Engineer: The target is a bacterial O-methyltransferase domain-containing protein: MHLVSKDIEKYCKDYSLDDTDLLKELSKTTWETEDKPQMLCGSLVGGLLQMLIKISGAKRVLEIGMFTGYSTLKMAEALPTDGEIHSCELMEKHIVTAKSWFKKSDVNYKISIHKGEAEESLEEFRAGSFDMMFVDADKTGYPEYYRKGTMLLKKGGIAIFDNMLWSGSVLNPEDDDAKALRETAELIKNDSRLEQLLLPVRDGLMIYRKII

The starting antibody Fv, numbered sequentially along each chain, is: VH: QVQLQQSDAELVKPGASVKISCKASGYTFINDQMHWAKQKPEQGLEWIGYINHDSGITKYNEKFKGKATLTADKSSSTAYMQLNSLTSEDSAVYFCKRDIDWHWGQGTTLTVSS VL: DIQMTQSPASLSVSVGETVTITCRASENIKSFLAWYQQKQGKSPQLLVYATSLPFDGVPSRFSGSGSGTQYSLKINSLQSEDFGSYYCQHSRIRSYTFGGGTRLEIK

This is the structural model for those sequences.
């Protein structure tokens, strides 16, 4: 569900920093060739991620859910020259596709891909080692990504979970995805380690900061 | 391009230890799992284990626990496999493999002989 | 560890024939399966990943299929360069065991 009209959303995109030519090509190709191209986070969410990186000074970023690599490239472009992004992706097809795009960019050296189920990949990172985390993967996994991902954040680190409104389904959750998203929101709200903000942007962005 | 260069063939005596190297180039070494496999002459492939170069975490095939030890040196982009208490059953070709893109080293032949 | 049972262990066939090699896993491996070809004296080369996706440059006569515990590699219209050894490998739950291999020989 779009919370604003498509015309208002277009107005916002028109007055935001444009995607690079490579990102435009990636987005176009994804929409032409993938079964579920709507999995792209889009330029407004991507732009917000870049702003958060620059404002926070994040150097080491965790991504759960890479897809064809749009948000990965957006964040890598905003990272400092010694910055790193570590992306977890289950689908080897998406990994092969994303790598082909990353090789065309000047930021490829910042990107590391961790294939396999994210719950298992997360066990192979050090606790407290990330400045920022972005979650945009299978929704039924969100509670576990919250649990494991929060342990991986540094004190003062931030997390962003996409699709936290699920087109409004979280208000009366009936399917497993909506139930998991609402559970995740409740867990974050009740976590004394965190300060949180759920924004009605696109399909909902939960942002939280680890204070202890 | 991705390259995995393994150390030269080894001829060693029973009871000795050996350390086989796998030097990586053409990618960021610390951001991938390095896998190792064994192949005896005219036989199949056996998975030995992997090391995660970022964290140093290792996982081993149970058959090779105590036989093989996997390490990595981030500064030289080199993974190592040490094999202990060598017997004739350890004579084989040993491969390293980068998991993310299925790239294999050229193999290192180990011969354990009196 | 998840055991991989590969069959047949060897197969003697003529150029132009169609062959099928199978792998059975002791547990559900959720399509996390790759097929390799190995020529004598060489490193293995990837043919198929994620059960059915061809690796770049692999001829279309190679195709993979399967789900759960049962997987197959099919080679249509065999060519002379296809003789060698074939291995499956799973990658489920940070375990990476190989099948026992299939030697494909000229009849």
């Amino acid at each position: 569900m779009h919370l604003v009209s498509k015309d208002i959303e277009k107005y916002c995109k028109d007055y935001s920093l444009d995607d690079t030519d490579l990102l435009k090509e990636l987005s176009k190709t994804t929409w032409e060739t993938e079964d579920k191209p709507q999995m792209l986070c889009g330029s407004l969410v991507g732009g917000l991620l870049q702003m958060l990186i620059k404002i926070s000074g994040a150097k080491r970023v965790l991504e759960i859910g890479m897809f064809t690599g749009y948000s990965t490239l957006k964040m890598a472009e905003a990272l400092p020259t010694d910055g790193e992004i570590h992306s977890c992706e289950l689908m080897e097809k998406h990994i092969v596709t994303a790598k082909s795009w990353f090789k065309k960019s000047d930021v490829n050296y910042k990107i590391s891909i961790h294939k396999g189920e994210a719950e298992e990949s997360l066990e192979e990172f050090r606790a407290g080692s990330f400045d920022m985390m972005f979650v945009d993967a299978d929704k039924t996994g969100y509670p576990e990504y919250y649990r494991k991902g929060t342990m991986l954040l540094k004190k003062g680190g931030i997390a962003i979970f996409d699709n936290m409104l699920w087109s409004g389904s979280v208000l009366n959750p009936e399917d497993d995805d909506a139930k998991a998203l609402r559970e995740t929101a409740e867990l974050i709200k009740n976590d004394s380690r965190l300060e949180q903000l759920l924004l009605p942007v696109r399909d909902g962005l939960m942002i939280y900061r680890k204070i202890i | 391009q991705v390259q995995l260069q393994q150390s030269d063939a080894e001829l060693v005596k029973p009871g000795a230890s050996v350390k086989i190297s796998c030097k990586a180039s053409g990618y960021t070494f610390i951001n991938d799992q390095m896998h190792w496999a064994k192949q005896k002459p005219e036989q199949g492939l056996e998975w030995i284990g992997y090391i995660n170069h970022d964290s140093g975490i290792t996982k081993y095939n149970e058959k090779f626990k105590g036989k093989a030890t996997l390490t990595a040196d981030k500064s030289s982009s080199t993974a190592y496999m040490q094999l202990n208490s060598l017997t004739s059953e350890d004579s084989a070709v040993y491969f390293c493999k980068r998991d993310i893109d299925w790239h294999w080293g050229q193999g290192t032949t180990l011969t354990v002989s009196s | 560890d998840i055991q991989m049972t590969q069959s047949p262990a060897s197969l003697s066939v003529s150029v132009g024939e169609t062959v099928t090699i199978t792998c059975r896993a002791s547990e559900n491996i959720k399509s996390f399966l790759a097929w390799y070809q190995q020529k004598q004296g060489k490193s293995p080369q990837l043919l198929v990943y994620a059960t059915s996706l061809p690796f770049d440059g692999v001829p279309s006569r190679f195709s993979g299929s399967g789900s759960g515990t049962q997987y197959s590699l099919k080679i249509n219209s065999l060519q002379s360069e296809d003789f060698g050894s074939y291995y499956c490998q799973h990658s489920r739950i940070r375990s990476y065991t190989f099948g026992g291999g299939t030697r494909l020989e000229i009849k």

Analyst: Every structure and binding outcome here is a prediction, with no measured affinity behind it.

Engineer: I only have budget for variants that improve binding. Does heavy-chain Y50W with I100T qualify?

Analyst: It doesn't; predicted binding drops sharply. In the starting design, our reference, heavy-chain Tyr50 in CDR-H2 hydrogen-bonds to target Glu124, and Ile100 in CDR-H3 rests against target Ile95 and Ile113. Tryptophan lacks that hydroxyl and threonine offers less nonpolar surface. Either might matter, but the variant has no reliable docked structure to inspect.

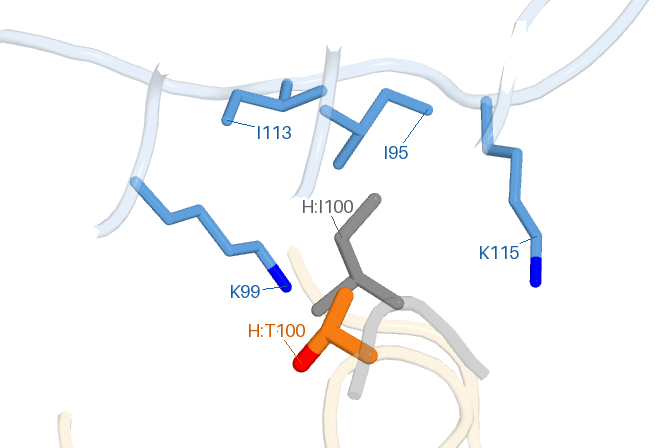
Heavy-chain I100T near target Ile95 and Ile113, with the old side chain gray, the new one orange and target residues blue. Each close-up shows one of several predicted models, with close polar atoms joined by dashes; only those that persist from model to model count as bonds in the text.

Engineer: How would you characterise the impact of heavy-chain D54A and W102H on the bound state?

Analyst: The modelled bound state is strongly destabilised, with no trustworthy placement. The changes remove heavy-chain Asp54's salt bridge to target Arg60 and shrink the CDR-H3 ring covering target Glu92 and Val96. I can't separate their effects.

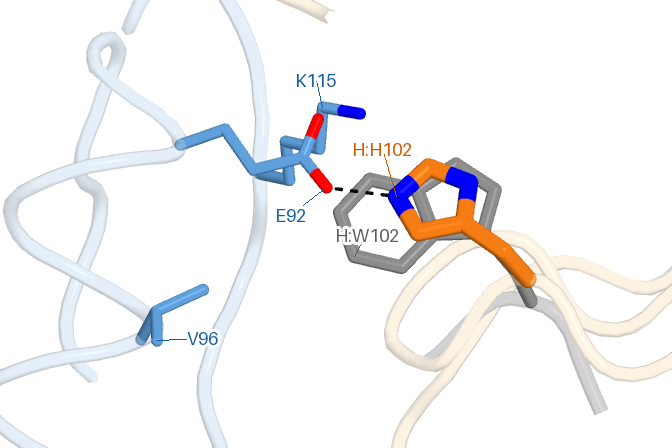
Heavy-chain W102H beside target Glu92, Val96 and Lys115.

Engineer: Can heavy-chain N31Q with S55I be regarded as beneficial for engaging the target?

Analyst: Yes, it is predicted to be beneficial, and becomes the reference. In CDR-H1, Asn31 touched target His86 and Ser112; the longer glutamine hydrogen-bonds to the backbone of target Asn108, Tyr109 and Ile111. In CDR-H2, isoleucine trades serine's hydrogen bond to the target Glu124 backbone for packing against Glu124 and Phe125. Both plausibly help, although heavy-chain Asp99 loses its salt bridge to target Lys115.

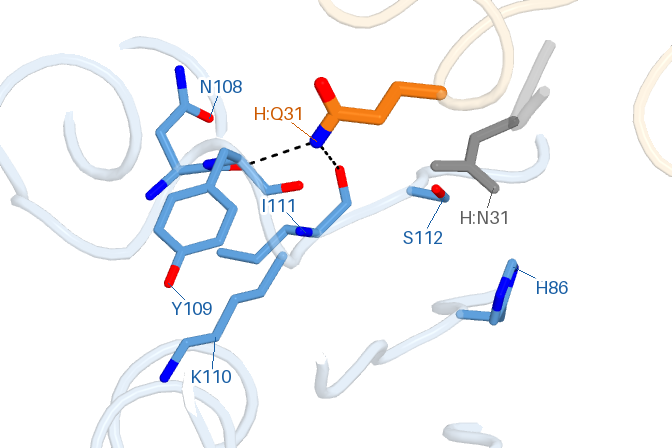
Heavy-chain N31Q among target His86, Asn108, Tyr109, Ile111 and Ser112.

Engineer: Can a variant with heavy-chain T28V and W102H out-bind the reference?

Analyst: No, it falls far short in the prediction and finds no convincing pose. Heavy-chain Thr28 only grazes target Tyr109, whereas Trp102 lies against target Val96. With W102H in another poor variant, I suspect histidine is too small and polar there, though it is never tested alone.

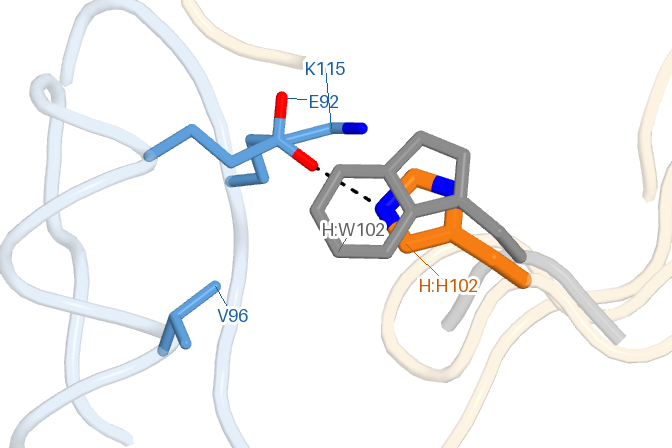
Heavy-chain W102H with target Glu92, Val96 and Lys115.

Engineer: In the model, do light-chain R92S and R94Q tighten or loosen the complex?

Analyst: They loosen the modelled complex greatly, leaving its geometry uncertain. These CDR-L3 arginines form salt bridges, Arg92 with target Glu117 and Arg94 with target Glu124. Arg94 also hydrogen-bonds to target Ser121 and the Lys115 backbone. Neutral replacements probably suit this acidic patch poorly.

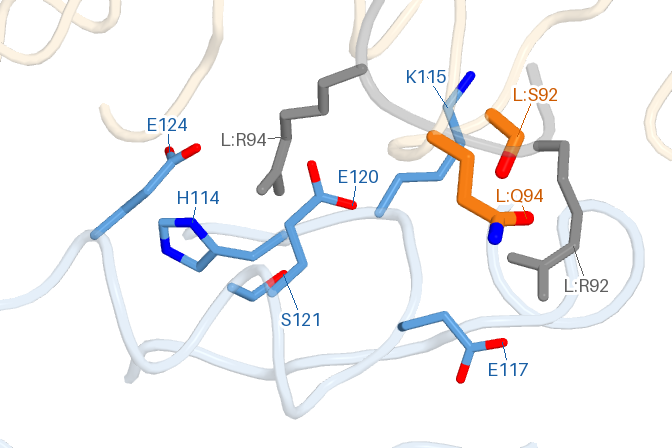
Light-chain R92S and R94Q, overlaid on the earlier design's pose, near target Glu117, Ser121 and Glu124.

Engineer: Do heavy-chain D32E and D54A with light-chain I93H qualify for my budget?

Analyst: They qualify; predicted binding rises substantially, making this the reference. Heavy-chain Asp32 had no stable contact, but the longer glutamate reaches target Lys99 for a salt bridge. Light-chain Ile93 only brushed target Glu120, while histidine packs against it and hydrogen-bonds. Heavy-chain Ala54 gives up the bridge to target Arg60, so that pairing appears dispensable here. No single change can claim the gain.

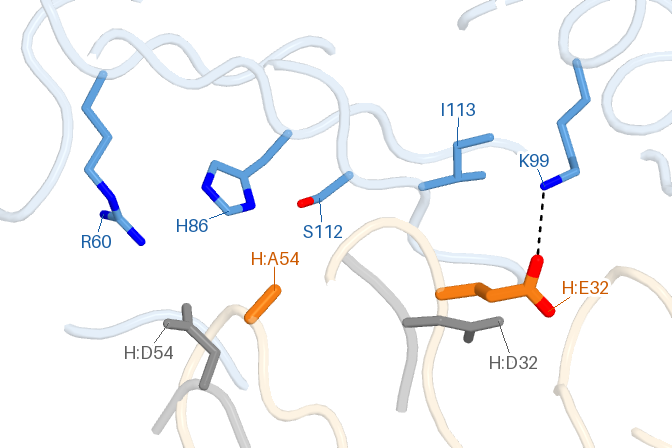
Heavy-chain D32E and D54A with target Arg60, His86, Lys99 and Ser112.

Engineer: What do light-chain A50K and R94N do to the bound state?

Analyst: They destabilise it severely in the model. Light-chain Ala50 in CDR-L2 makes a backbone hydrogen bond to target Glu92; lysine holds no lasting contact despite its complementary charge. The short, neutral Asn94 hydrogen-bonds to target Glu124, but loses arginine's salt bridge and its reach to the target Lys115 backbone.

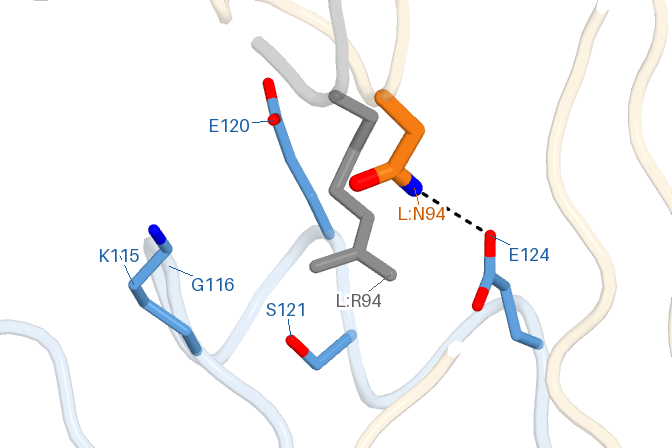
Light-chain R94N near target Lys115, Glu120 and Glu124.

Engineer: Are heavy-chain T28D and I55P with light-chain A50P beneficial?

Analyst: No, they are predicted to be highly detrimental, and no dependable complex emerges. In the reference, heavy-chain Thr28 packs against target Tyr109, and Ile55 against target His114, Glu124 and Phe125. Proline restricts the backbone and lacks an amide hydrogen, so it could disturb either loop, including light-chain Ala50's bond to target Glu92.

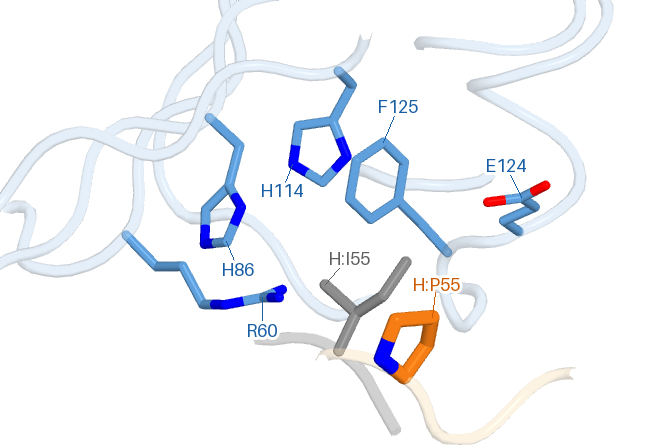
Heavy-chain I55P beside target His114, Glu124 and Phe125.

Engineer: Can light-chain S91D with R94K out-bind the reference?

Analyst: No, its computed binding falls well short. Light-chain Ser91 barely meets target Glu92; aspartate gains a salt bridge to target Lys115 but puts negative charge beside Glu92. Lys94 keeps the bridge to target Glu124, yet loses arginine's contacts with Glu120 and the Lys115 backbone. Repulsion, the missing guanidinium group or both may be responsible.

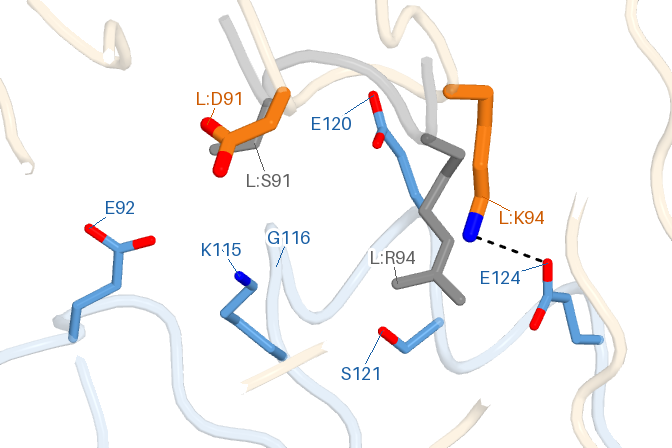
Light-chain S91D and R94K with target Glu92, Lys115, Glu120 and Glu124.

Engineer: Do heavy-chain I55T and I57V with light-chain I29V tighten or loosen the complex?

Analyst: They loosen the predicted complex. Heavy-chain Thr55 still touches target Glu124 and Phe125 but no longer His114, while Val57 retains isoleucine's contact with Glu124. Neither residue at light-chain position 29 steadily engages the target. Reduced packing may contribute, as may heavy-chain Gln31 losing hold of target Asn108 and Ile113.

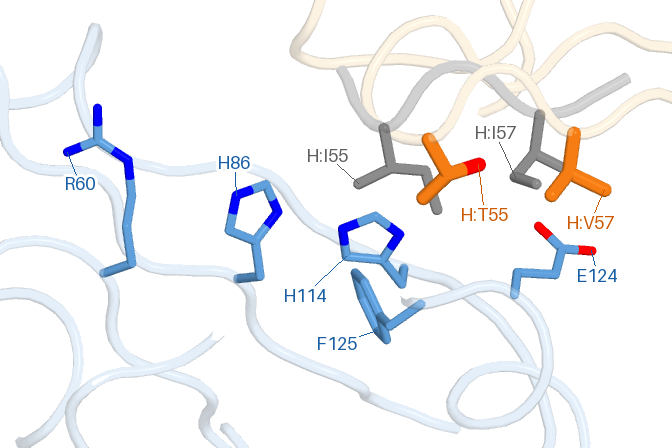
Heavy-chain I55T and I57V near target His114, Glu124 and Phe125.

Engineer: Would heavy-chain T28N and D99P with light-chain H93Y earn a place in my budget?

Analyst: They wouldn't; expected binding drops steeply, with no credible pose. In this reference, heavy-chain Asp99 holds target Lys115 through a salt bridge and a backbone hydrogen bond. Proline removes the charge and could bend CDR-H3. Heavy-chain Thr28's contact with target Tyr109 and light-chain His93's with target Glu120 are also at stake, so the cause stays open.

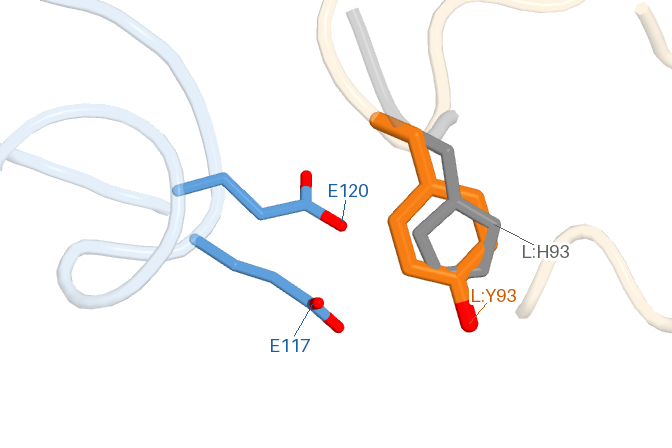
Light-chain H93Y, overlaid on the earlier design's pose, near target Glu117 and Glu120.

Engineer: How do heavy-chain Q31F and light-chain R92Y affect the bound state?

Analyst: The computed bound state is greatly destabilised. Heavy-chain Gln31 hydrogen-bonds to target Lys99 and Asn108 and to the backbone of Asn108, Ile111 and Ile113. Phenylalanine loses that network, resting instead against target Glu84, Tyr109 and Ser112. Light-chain Tyr92 merely skims target Glu117, where arginine made a salt bridge. Aromatic bulk seems a poor exchange for these polar contacts.

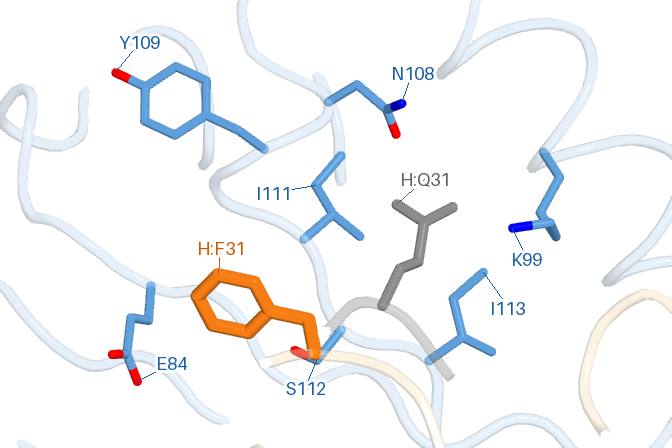
Heavy-chain Q31F among target Glu84, Lys99, Asn108, Tyr109 and Ser112.

Engineer: Can light-chain A50P with R94F be considered beneficial?

Analyst: No, the prediction is strongly detrimental. Light-chain Pro50 loses alanine's backbone bond to target Glu92. Phe94 lies against target Gly116, Glu120, Ser121 and Glu124, but cannot supply arginine's charge or side-chain hydrogen bonds. Covering this acidic helix is apparently not enough, though the proline may share responsibility.

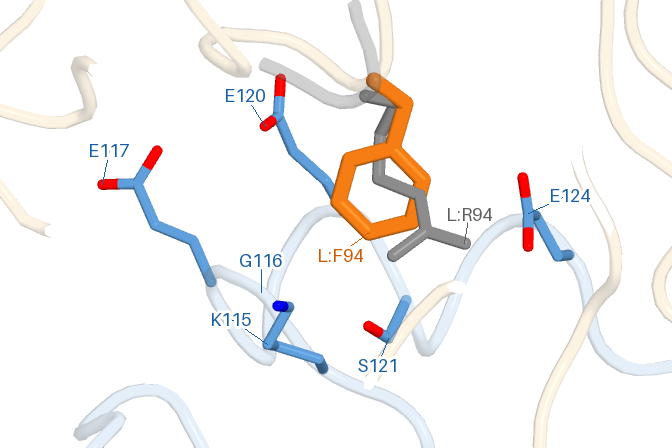
Light-chain R94F beside target Gly116, Glu120, Ser121 and Glu124.

Engineer: Can heavy-chain I55S with light-chain A50H out-bind the reference?

Analyst: No, it is predicted to fall far short. Heavy-chain Ser55 hydrogen-bonds to target Arg126 and the Glu124 backbone but surrenders isoleucine's packing on His114, Glu124 and Phe125. Light-chain His50 keeps the backbone bond to target Glu92 and adds packing there and on Met91. The lost nonpolar contact is my likelier explanation, consistent with the threonine variant.

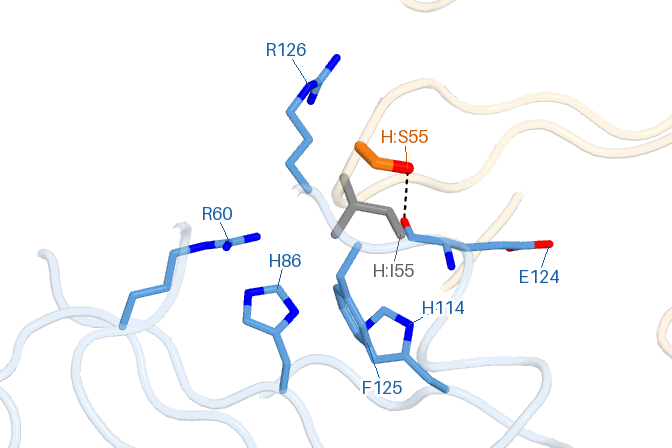
Heavy-chain I55S near target His114, Glu124, Phe125 and Arg126.

Engineer: Do heavy-chain Q31I and D99E tighten or loosen the complex?

Analyst: They loosen it markedly in the model. Heavy-chain Ile31 packs against target Ile111 but loses glutamine's hydrogen bonds, and neighbouring Ile30 loses its backbone bond to target Ser112. Heavy-chain Glu99 preserves the salt bridge to target Lys115, though not aspartate's backbone bond. As with phenylalanine, position 31 seems to miss its amide.

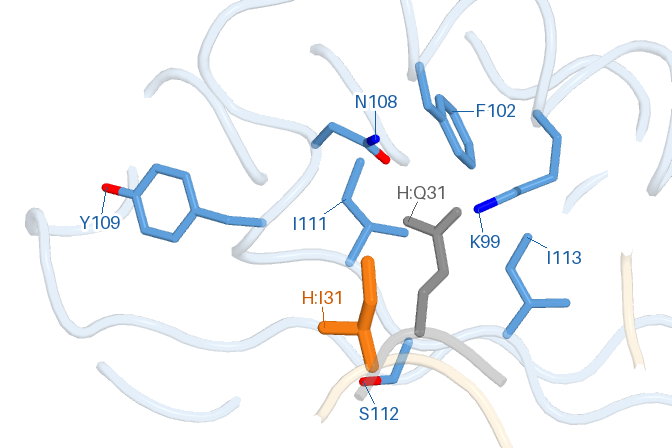
Heavy-chain Q31I among target Lys99, Asn108, Ile111, Ser112 and Ile113.

Engineer: Which design comes out best overall?

Analyst: The one carrying heavy-chain N31Q, D32E, D54A and S55I with light-chain I93H. It is predicted to bind far better than the start, with a confidently modelled interface.

Its sequence is: VH: QVQLQQSDAELVKPGASVKISCKASGYTFIQEQMHWAKQKPEQGLEWIGYINHAIGITKYNEKFKGKATLTADKSSSTAYMQLNSLTSEDSAVYFCKRDIDWHWGQGTTLTVSS VL: DIQMTQSPASLSVSVGETVTITCRASENIKSFLAWYQQKQGKSPQLLVYATSLPFDGVPSRFSGSGSGTQYSLKINSLQSEDFGSYYCQHSRHRSYTFGGGTRLEIK

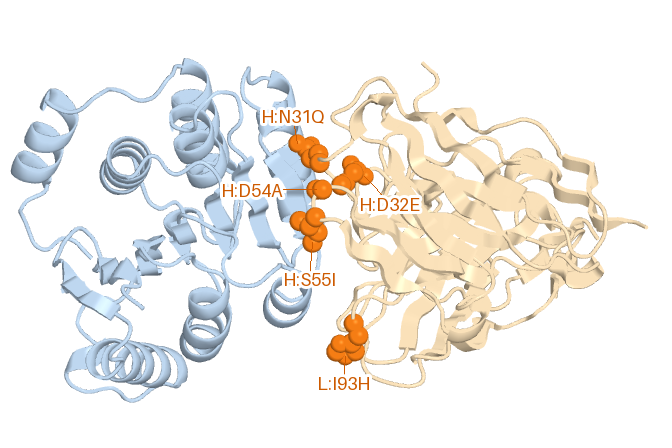
The final complex, with the target pale blue, the binder pale orange and side chains that differ from the start as orange spheres.

Engineer: What does this target want from a binder?

Analyst: Every variant combines changes, so individual preferences are inferences. On the heavy chain, the predictions favor an amide with Gln31's reach to the target backbone around Asn108 and Ile111, and the acids Glu32 and Asp99 facing target Lys99 and Lys115. They favor nonpolar bulk at Ile55 against target His114 and Phe125, and at Ile100 and Trp102 against the helix bearing Ile95 and Val96, with Tyr50 bonding to target Glu124.

On the light chain, they favor Arg92, His93 and Arg94 as hydrogen-bond donors to target Glu117, Glu120 and Glu124, and a small Ala50 whose backbone meets target Glu92. They disfavor replacing those arginines, even with lysine at 94, putting an acid beside target Glu92, adding proline at the contacting loop positions tried, making heavy-chain position 31 hydrophobic, or shrinking heavy-chain Ile55 or Trp102.